User: The target is a Knr4/Smi1-like domain-containing protein from Gammaproteobacteria, possibly one domain of it: MEEFEIKIPSDIQIADAQKKLGFRFPKEYVAFIKSGYDLGDAPLEALEIVDPPSYADIYEALESARKFYDLPAELLPICEDSSDYYCINDKGEVVFWSHNGITDEKWENVAIWRNHIVLEAGE

The starting binder is a nanobody: QLQLVESGGGLVQAGGSLRLSCTASGSAEIMGWFRQGPGKEREFVASIDVPGGTTYYVDSVKGRFTISRDNAKNTLYLQMNSLKSEDTAVYYCAASVRLGGRLNAHWGKGTRVTVSS

A model of the two together, with the target as the first chain:
Amino acid sequence: MEEFEIKIPSDIQIADAQKKLGFRFPKEYVAFIKSGYDLGDAPLEALEIVDPPSYADIYEALESARKFYDLPAELLPICEDSSDYYCINDKGEVVFWSHNGITDEKWENVAIWRNHIVLEAGE
Amino acid sequence: QLQLVESGGGLVQAGGSLRLSCTASGSAEIMGWFRQGPGKEREFVASIDVPGGTTYYVDSVKGRFTISRDNAKNTLYLQMNSLKSEDTAVYYCAASVRLGGRLNAHWGKGTRVTVSS
């Protein structure tokens, strides 16, 4: 069961991921990655950048989101909630993209979003 | 179980100030404040990472609210200045504790803040 542990990428792997994805990662997202994508008890699936991941591959998720949901080119999905995505935009903010597009939900950065998710999961 | 008790809520005139407190029965990794206004969904207000003391705020309260913590007393504070009617809400303290390698969140019962115009 635990043979599919989350792999924390090296700085080289993070740099390579930025090139492959065409996104500059905000420092708060890098910190989230290095935490092991830690979302506490939240029933959410963080997308992973190392290859091969257990089942939450960011590259496949990005391709699918662009193909099936017309995800704008400036959004990078970082966490899946069923078929919807939390994404970072070109300002480093987190937005929620549903099958109907971006919702009103927004967080200034990944650290605020992560703390919100972790704290909210206990209610 | 971690226990969280909020205090300091009340009625205040617009432009006024209040200080909320939240006393925790033990240590936490993350502490924060949420609020729920009349007819609205609960929203994040602010959080503090207990190690290092880094703070985060929702845009609507930046420059007006300050989150802080007294580590010795396990007490979280929210200093609310320049209050607006939109700040009327029940304010909840929340904290996350790492148990067995997982973060587990706990919530207080809330304290009511009413801002009158």

Where do they meet?

Advisor: The nanobody covers a target helix bearing Ala111, Ile112, Asn115, His116, Val118 and Leu119, and reaches acidic loop residues nearby: Asp38, Asp41, Glu108 and Glu123. Numbering is sequential along each chain and follows no antibody scheme. The complexes are computed models, and every outcome is a prediction drawn from them, not a measurement.

User: What happens on changing the binder's alanine 94 to leucine?

Advisor: The mutant scores below the starting design, which remains the current lead. Ala94, at the base of CDR3, rests against target Leu119. With leucine there, the model finds no reliable placement for the nanobody, which suggests too little room for a larger, branched side chain.

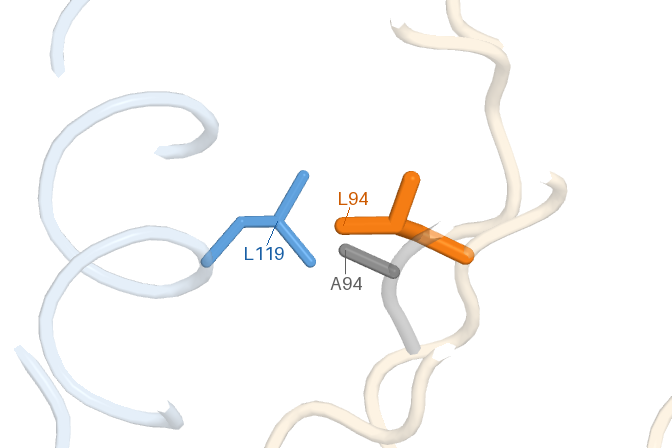
Alanine 94 to leucine beside target Leu119, with the old side chain gray, the new one orange and the target residue blue. These views use one predicted model apiece and draw its polar contacts as dashes; the description keeps to bonds found in a majority of the models.

User: What about asparagine 104 to histidine?

Advisor: This mutation is expected to enhance affinity greatly, and the mutant becomes the current lead. Asn104, in the binder's CDR3, only grazes target Asp41, whereas His104 both hydrogen-bonds to it and packs against it. The imidazole ring probably suits this acidic loop because it combines a hydrogen-bond donor with a flat packing surface.

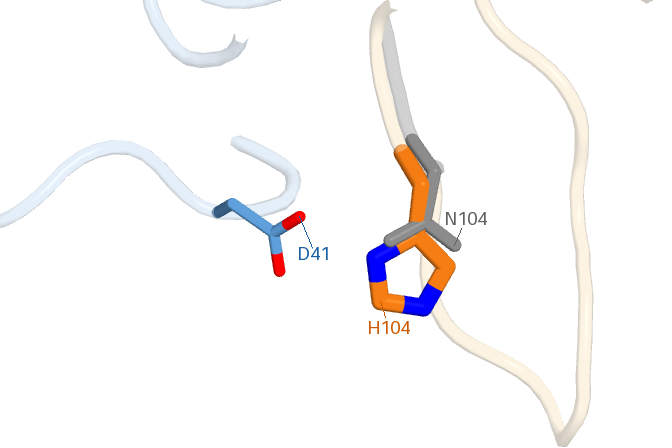
Asparagine 104 to histidine, shown with target Asp41.

User: How does alanine 105 to leucine fare?

Advisor: It is far inferior to the current lead by the score. The methyl group of binder Ala105 sits against target Leu119, and the leucine mutant has no dependable binding pose. Leucine would match that greasy neighbor chemically, so its bulk is the likelier problem.

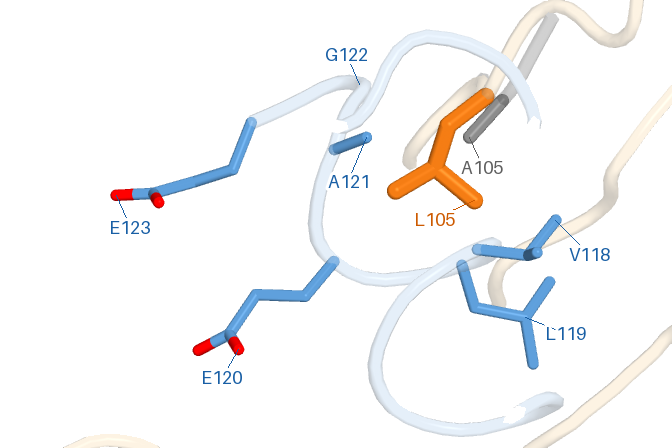
Alanine 105 to leucine, laid onto the earlier design's pose, with target residues Val118 through Glu123.

User: And tyrosine 56 to leucine?

Advisor: That is predicted to be strongly deleterious. Binder Tyr56, just past the CDR2 loop, lies on target Ala111 and Ile112 near the start of the helix. The mutant's placement is uncertain, so its contacts cannot be read. Leucine keeps the hydrophobic character, but may be unable to replace the broad face of the ring.

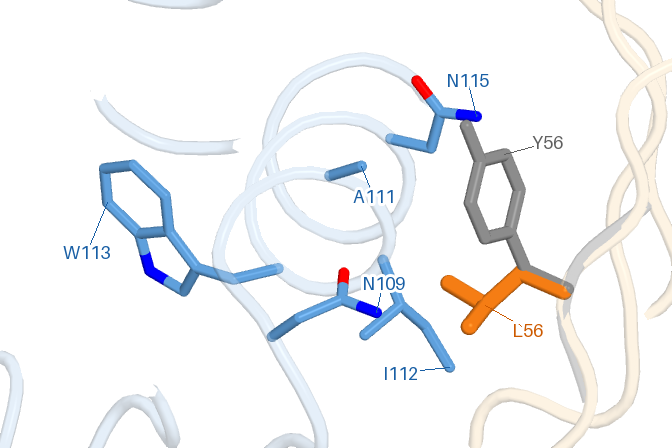
Tyrosine 56 to leucine, laid onto the earlier design's pose, with target Asn109, Ala111, Ile112, Trp113 and Asn115.

User: What does isoleucine 30 to tyrosine do?

Advisor: It is expected to reduce affinity. Ile30, in CDR1, touches target Asn115, Val118 and Leu119. Tyrosine keeps Asn115 and Leu119 but loses Val118, and the nanobody shifts. Binder Ser47 and Asp49 lose their hydrogen bonds to Asn115, and binder Phe44 leaves target Ile112.

In exchange, binder Tyr56 meets target Glu108, binder Ser96 hydrogen-bonds to Asn115, and the backbone of binder Leu103 bonds to target Asp38. The larger ring seems to push the interface into a less favorable arrangement.

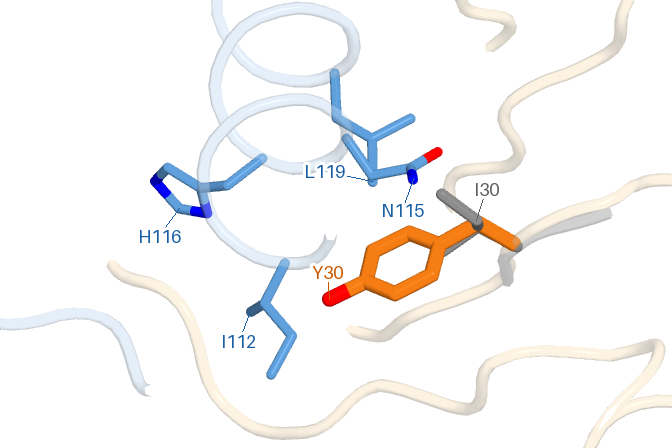
Isoleucine 30 to tyrosine, with the old binder laid onto the new pose, near target Ile112, Asn115, His116 and Leu119.

User: What is the prediction for serine 47 to glycine?

Advisor: The mutant scores far below the current lead. Ser47, on the strand entering CDR2, hydrogen-bonds to target Asn115. Glycine has no hydroxyl to offer, and no well-defined complex emerges. The missing bond may be responsible, as may the extra flexibility glycine brings to a strand.

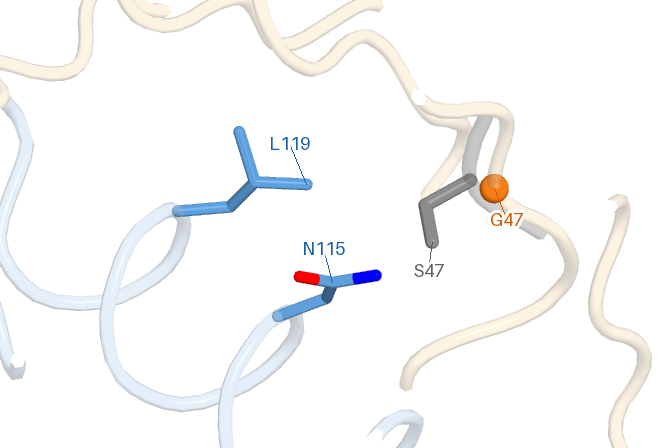
Serine 47 to glycine, shown with target Asn115 and Leu119.

User: How about isoleucine 30 to tryptophan?

Advisor: A large reduction in affinity is expected. Where isoleucine fits against target Asn115, Val118 and Leu119, tryptophan leaves the model unsure how the proteins meet. Taken with the tyrosine mutant, this suggests that the position copes worse as the ring grows.

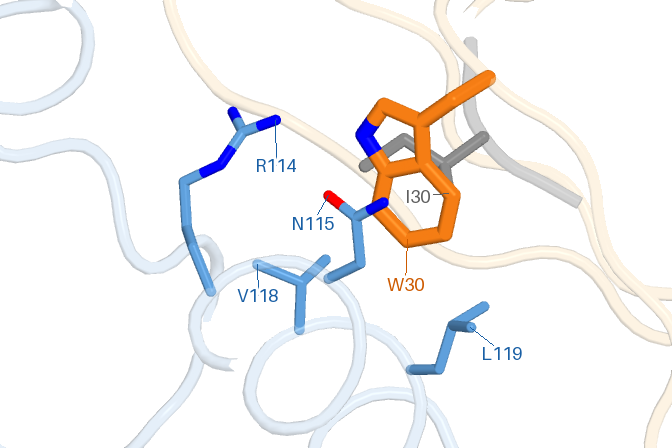
Isoleucine 30 to tryptophan, with target Arg114, Asn115, Val118 and Leu119.

User: And tyrosine 56 to methionine?

Advisor: By the score, it is far inferior. Methionine is hydrophobic and flexible enough that it might follow tyrosine onto target Ala111 and Ile112, yet the mutant has no trustworthy pose. As with leucine, a greasy side chain alone appears insufficient.

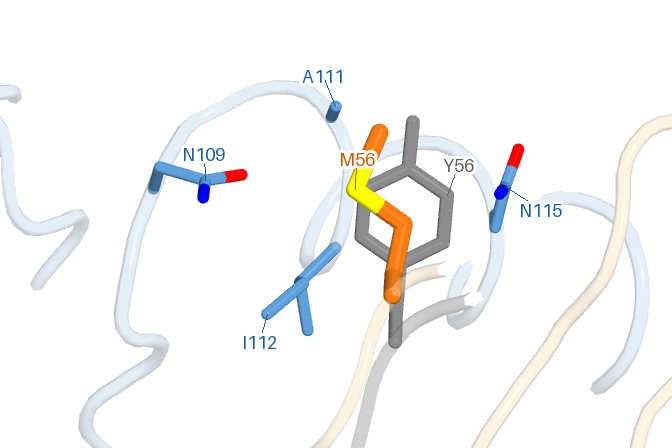
Tyrosine 56 to methionine, with target Asn109, Ala111, Ile112 and Asn115.

User: What comes of aspartate 49 to serine?

Advisor: The mutation is predicted to be deleterious. Asp49, in CDR2, hydrogen-bonds to target Asn115, while serine hardly reaches it, probably because it is shorter.

Elsewhere, binder Phe34 and Phe44 come off target His116 and Ile112, respectively, and binder Arg42 loses its salt bridge to target Glu123. Binder Tyr56 gains a hydrogen bond to the backbone of target Lys106 and packing against target Trp107, and the binder's Leu103 backbone bonds to target Asp38. These gains apparently do not compensate.

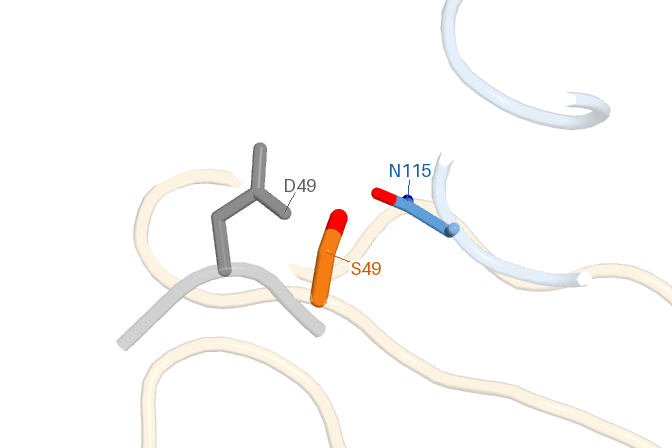
Aspartate 49 to serine, shown with target Asn115.

User: How does serine 96 to tryptophan compare?

Advisor: It scores far below the current lead. Ser96, in CDR3, makes only glancing contact with target Val118 and Leu119. That might look like a gap to fill, but with tryptophan the nanobody cannot be placed with confidence. Any space there is probably much smaller than an indole ring.

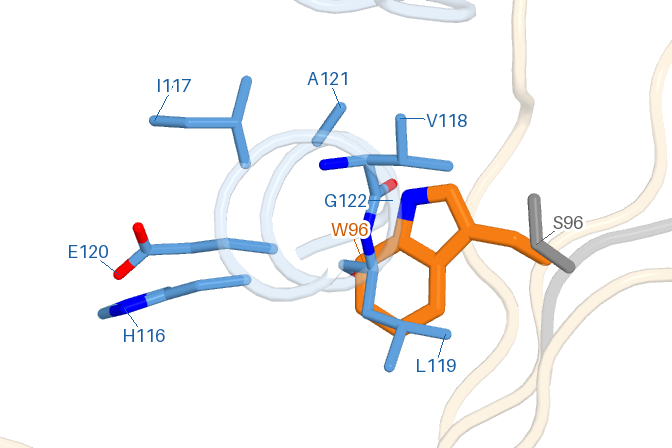
Serine 96 to tryptophan, laid onto the earlier design's pose, with target residues His116 through Gly122.

User: What about methionine 31 to tryptophan?

Advisor: This mutant is inferior by the score. Binder residue 31, at the end of CDR1, only brushes target Leu119 with either side chain, so the contacts do not explain the result. The bulky ring might disturb the nanobody's own packing.

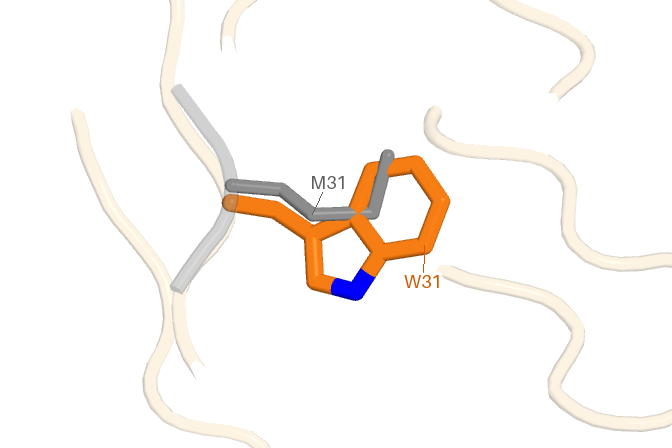
Methionine 31 to tryptophan, with no target residue close enough to be drawn.

User: And serine 96 to alanine?

Advisor: The mutation is predicted to be beneficial, and it joins His104 in the current lead. Like serine, Ala96 lies at the edge of contact with target Val118 and Leu119. The visible gain is further along CDR3, where binder Arg102 now packs against target Gly40. Removing a hydroxyl while staying small may suit these hydrophobic neighbors and help the loop settle.

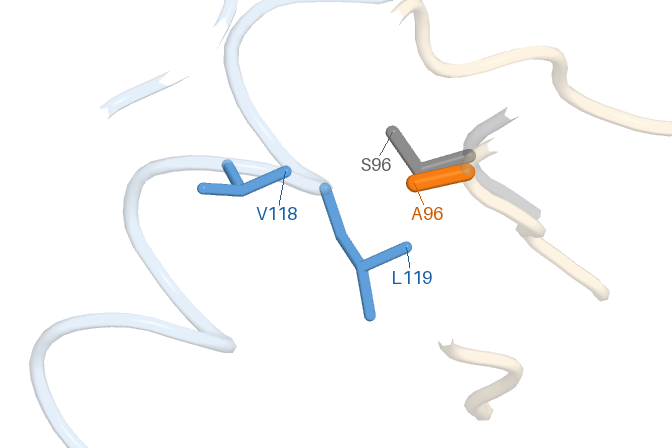
Serine 96 to alanine, shown with target Val118 and Leu119.

User: What happens with tyrosine 56 to arginine?

Advisor: It is expected to reduce affinity sharply. Arginine still lies against target Ala111 and Ile112, but binder Arg42 loses its salt bridge to target Glu123, and binder Arg102 its packing against target Gly40. A flexible, charged side chain is probably a poor cover for this nonpolar patch. Together with leucine and methionine, it points to a preference for tyrosine's aromatic shape.

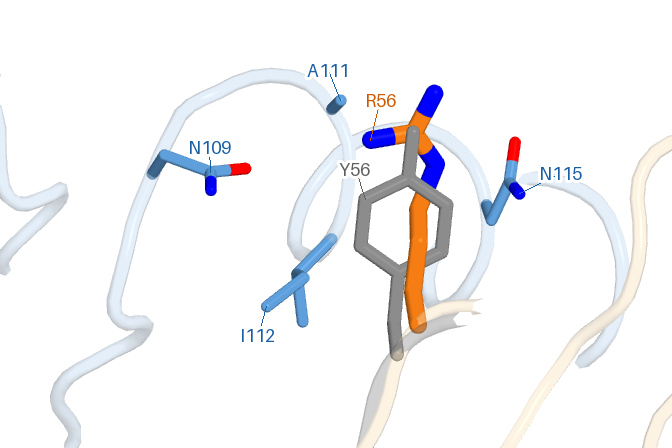
Tyrosine 56 to arginine, with target Asn109, Ala111, Ile112 and Asn115.

User: How does alanine 28 to threonine fare?

Advisor: It is predicted to be neutral, so the current lead keeps alanine. Neither side chain at this CDR1 position makes a consistent contact with the target, which probably explains the tolerance. Binder Arg102 stops packing against target Gly40, at no clear cost.

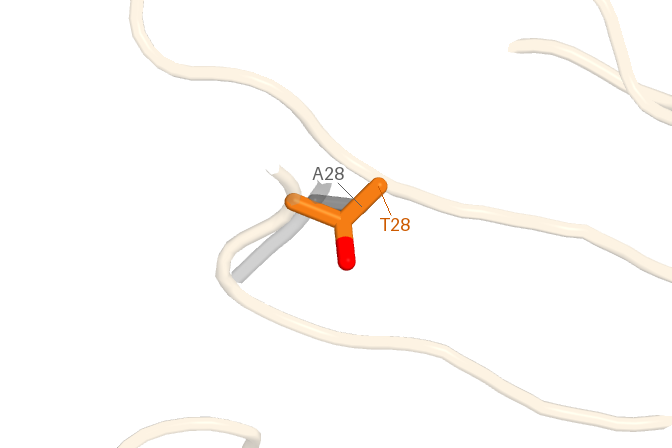
Alanine 28 to threonine, with no target residue near enough to be shown.

User: What does alanine 95 to leucine do?

Advisor: The mutant scores below the current lead. Both side chains at this early CDR3 position scarcely touch target Leu119. Around them, binder Ile30 gains packing against target Val118 and binder Trp107 against Leu119, while binder Phe34 and Arg102 lose theirs against target Glu120 and Gly40. This mixed exchange gives no clear cause, though leucine may crowd the base of the loop.

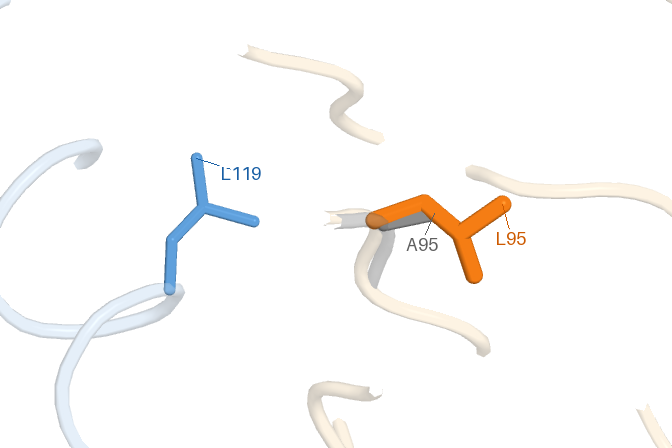
Alanine 95 to leucine, shown with target Leu119.

User: And serine 47 to arginine?

Advisor: That mutation is predicted to be highly deleterious. Serine's hydrogen bond to target Asn115 gives way to packing against Asn115 and Leu119. The binder's Leu103 backbone gains a bond to target Asp38, but binder Phe34 and Phe44 lose target His116 and Ile112, and the salt bridge from binder Arg42 to target Glu123 breaks. Since glycine also fares badly, the position seems to need both small size and a hydrogen-bonding group.

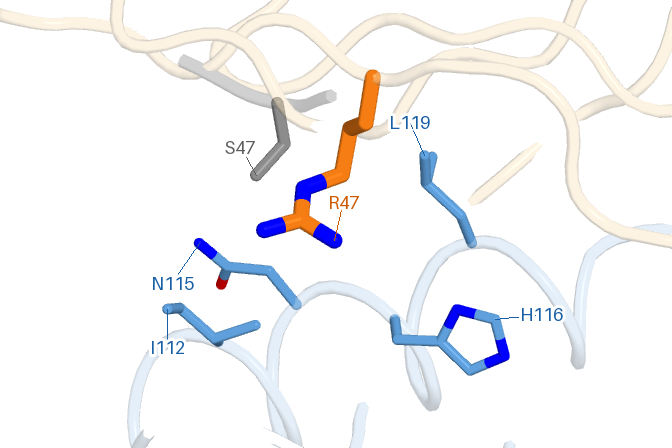
Serine 47 to arginine, with target Ile112, Asn115, His116 and Leu119.

User: What about changing histidine 104 to asparagine, with Ala96 now present?

Advisor: The reversion is inferior by the score, and His104 stays. In this background Asn104 does hydrogen-bond to target Asp41, but it lacks histidine's packing there, and binder Arg102 no longer rests against target Gly40. Histidine's advantage therefore seems to go beyond the hydrogen bond to the fit of its ring.

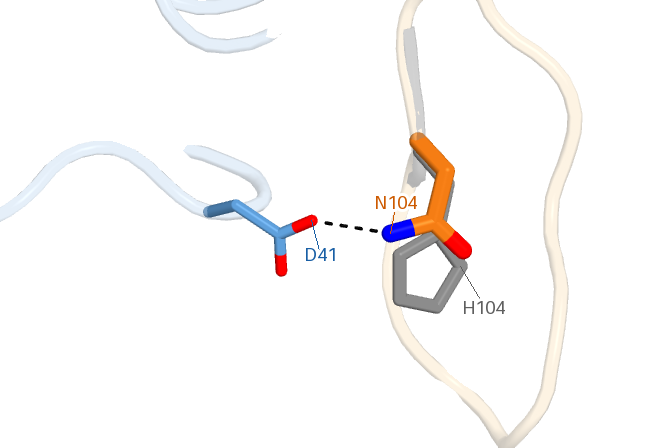
Histidine 104 to asparagine, shown with target Asp41.

User: What is predicted for alanine 105 to phenylalanine?

Advisor: It is expected to reduce affinity greatly. Alanine sits against target Leu119, whereas phenylalanine yields no convincing arrangement of the complex. An aliphatic and an aromatic replacement both fare very poorly here, so limited space is the simplest explanation.

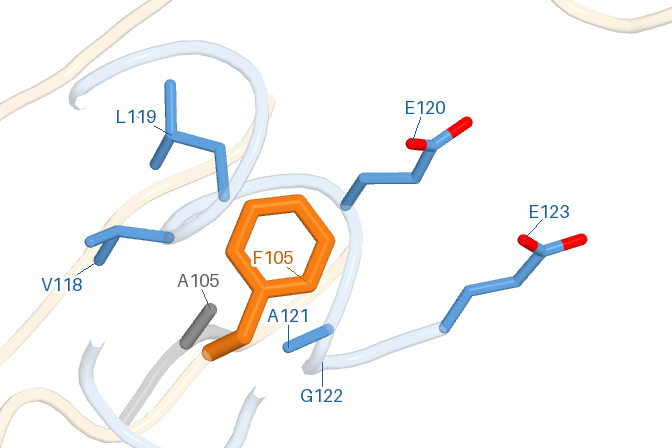
Alanine 105 to phenylalanine, laid onto the earlier design's pose, with target residues Val118 through Glu123.

User: How about isoleucine 30 to leucine?

Advisor: The mutant scores about level with the current lead, which keeps isoleucine. In the lead, Ile30 contacts target Asn115 and Leu119. Leucine holds both and adds Val118, while binder Arg102 loses its packing against target Gly40. The position appears to accept an aliphatic side chain of the same size more readily than a large ring.

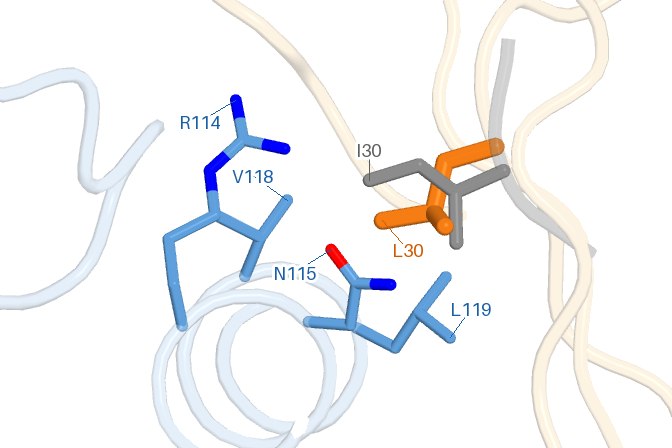
Isoleucine 30 to leucine, with target Arg114, Asn115, Val118 and Leu119.

User: Which design is best overall?

Advisor: It carries asparagine 104 to histidine and serine 96 to alanine. It scores far above the start, and its interface is predicted with confidence.

Its sequence is: QLQLVESGGGLVQAGGSLRLSCTASGSAEIMGWFRQGPGKEREFVASIDVPGGTTYYVDSVKGRFTISRDNAKNTLYLQMNSLKSEDTAVYYCAAAVRLGGRLHAHWGKGTRVTVSS

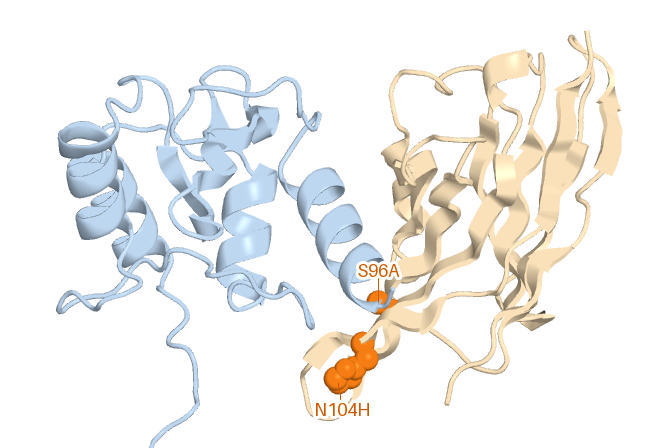
The whole final complex, with the target pale blue, the binder pale orange and the changed side chains, Ala96 and His104, as orange spheres.

User: What does this target want from a binder?

Advisor: The predictions favor a close, largely nonpolar fit around target Leu119, supplied by binder Ile30, Phe34, Ala94 and Ala105. Position 30 does best with isoleucine or leucine, and positions 94, 95, 96 and 105 with alanine. Toward the start of the helix, binder Phe44 covers target Ile112 and His116, and tyrosine is preferred at 56, over target Ala111 and Ile112.

Among polar contacts, the models favor binder Ser47 and Asp49 as hydrogen-bond partners for target Asn115, and His104 for both bonding and packing at target Asp41. Binder Arg42, Lys62 and Arg98 form salt bridges with target Glu123, Glu108 and Asp38, respectively, and binder Trp107 bonds to the target's Leu119 backbone, though no mutant tests these positions directly.

The predictions argue against large rings at binder positions 30 and 31, bulky side chains at 94 through 96 or 105, nonaromatic replacements for Tyr56, and mutations that give up the hydrogen bonds to target Asn115.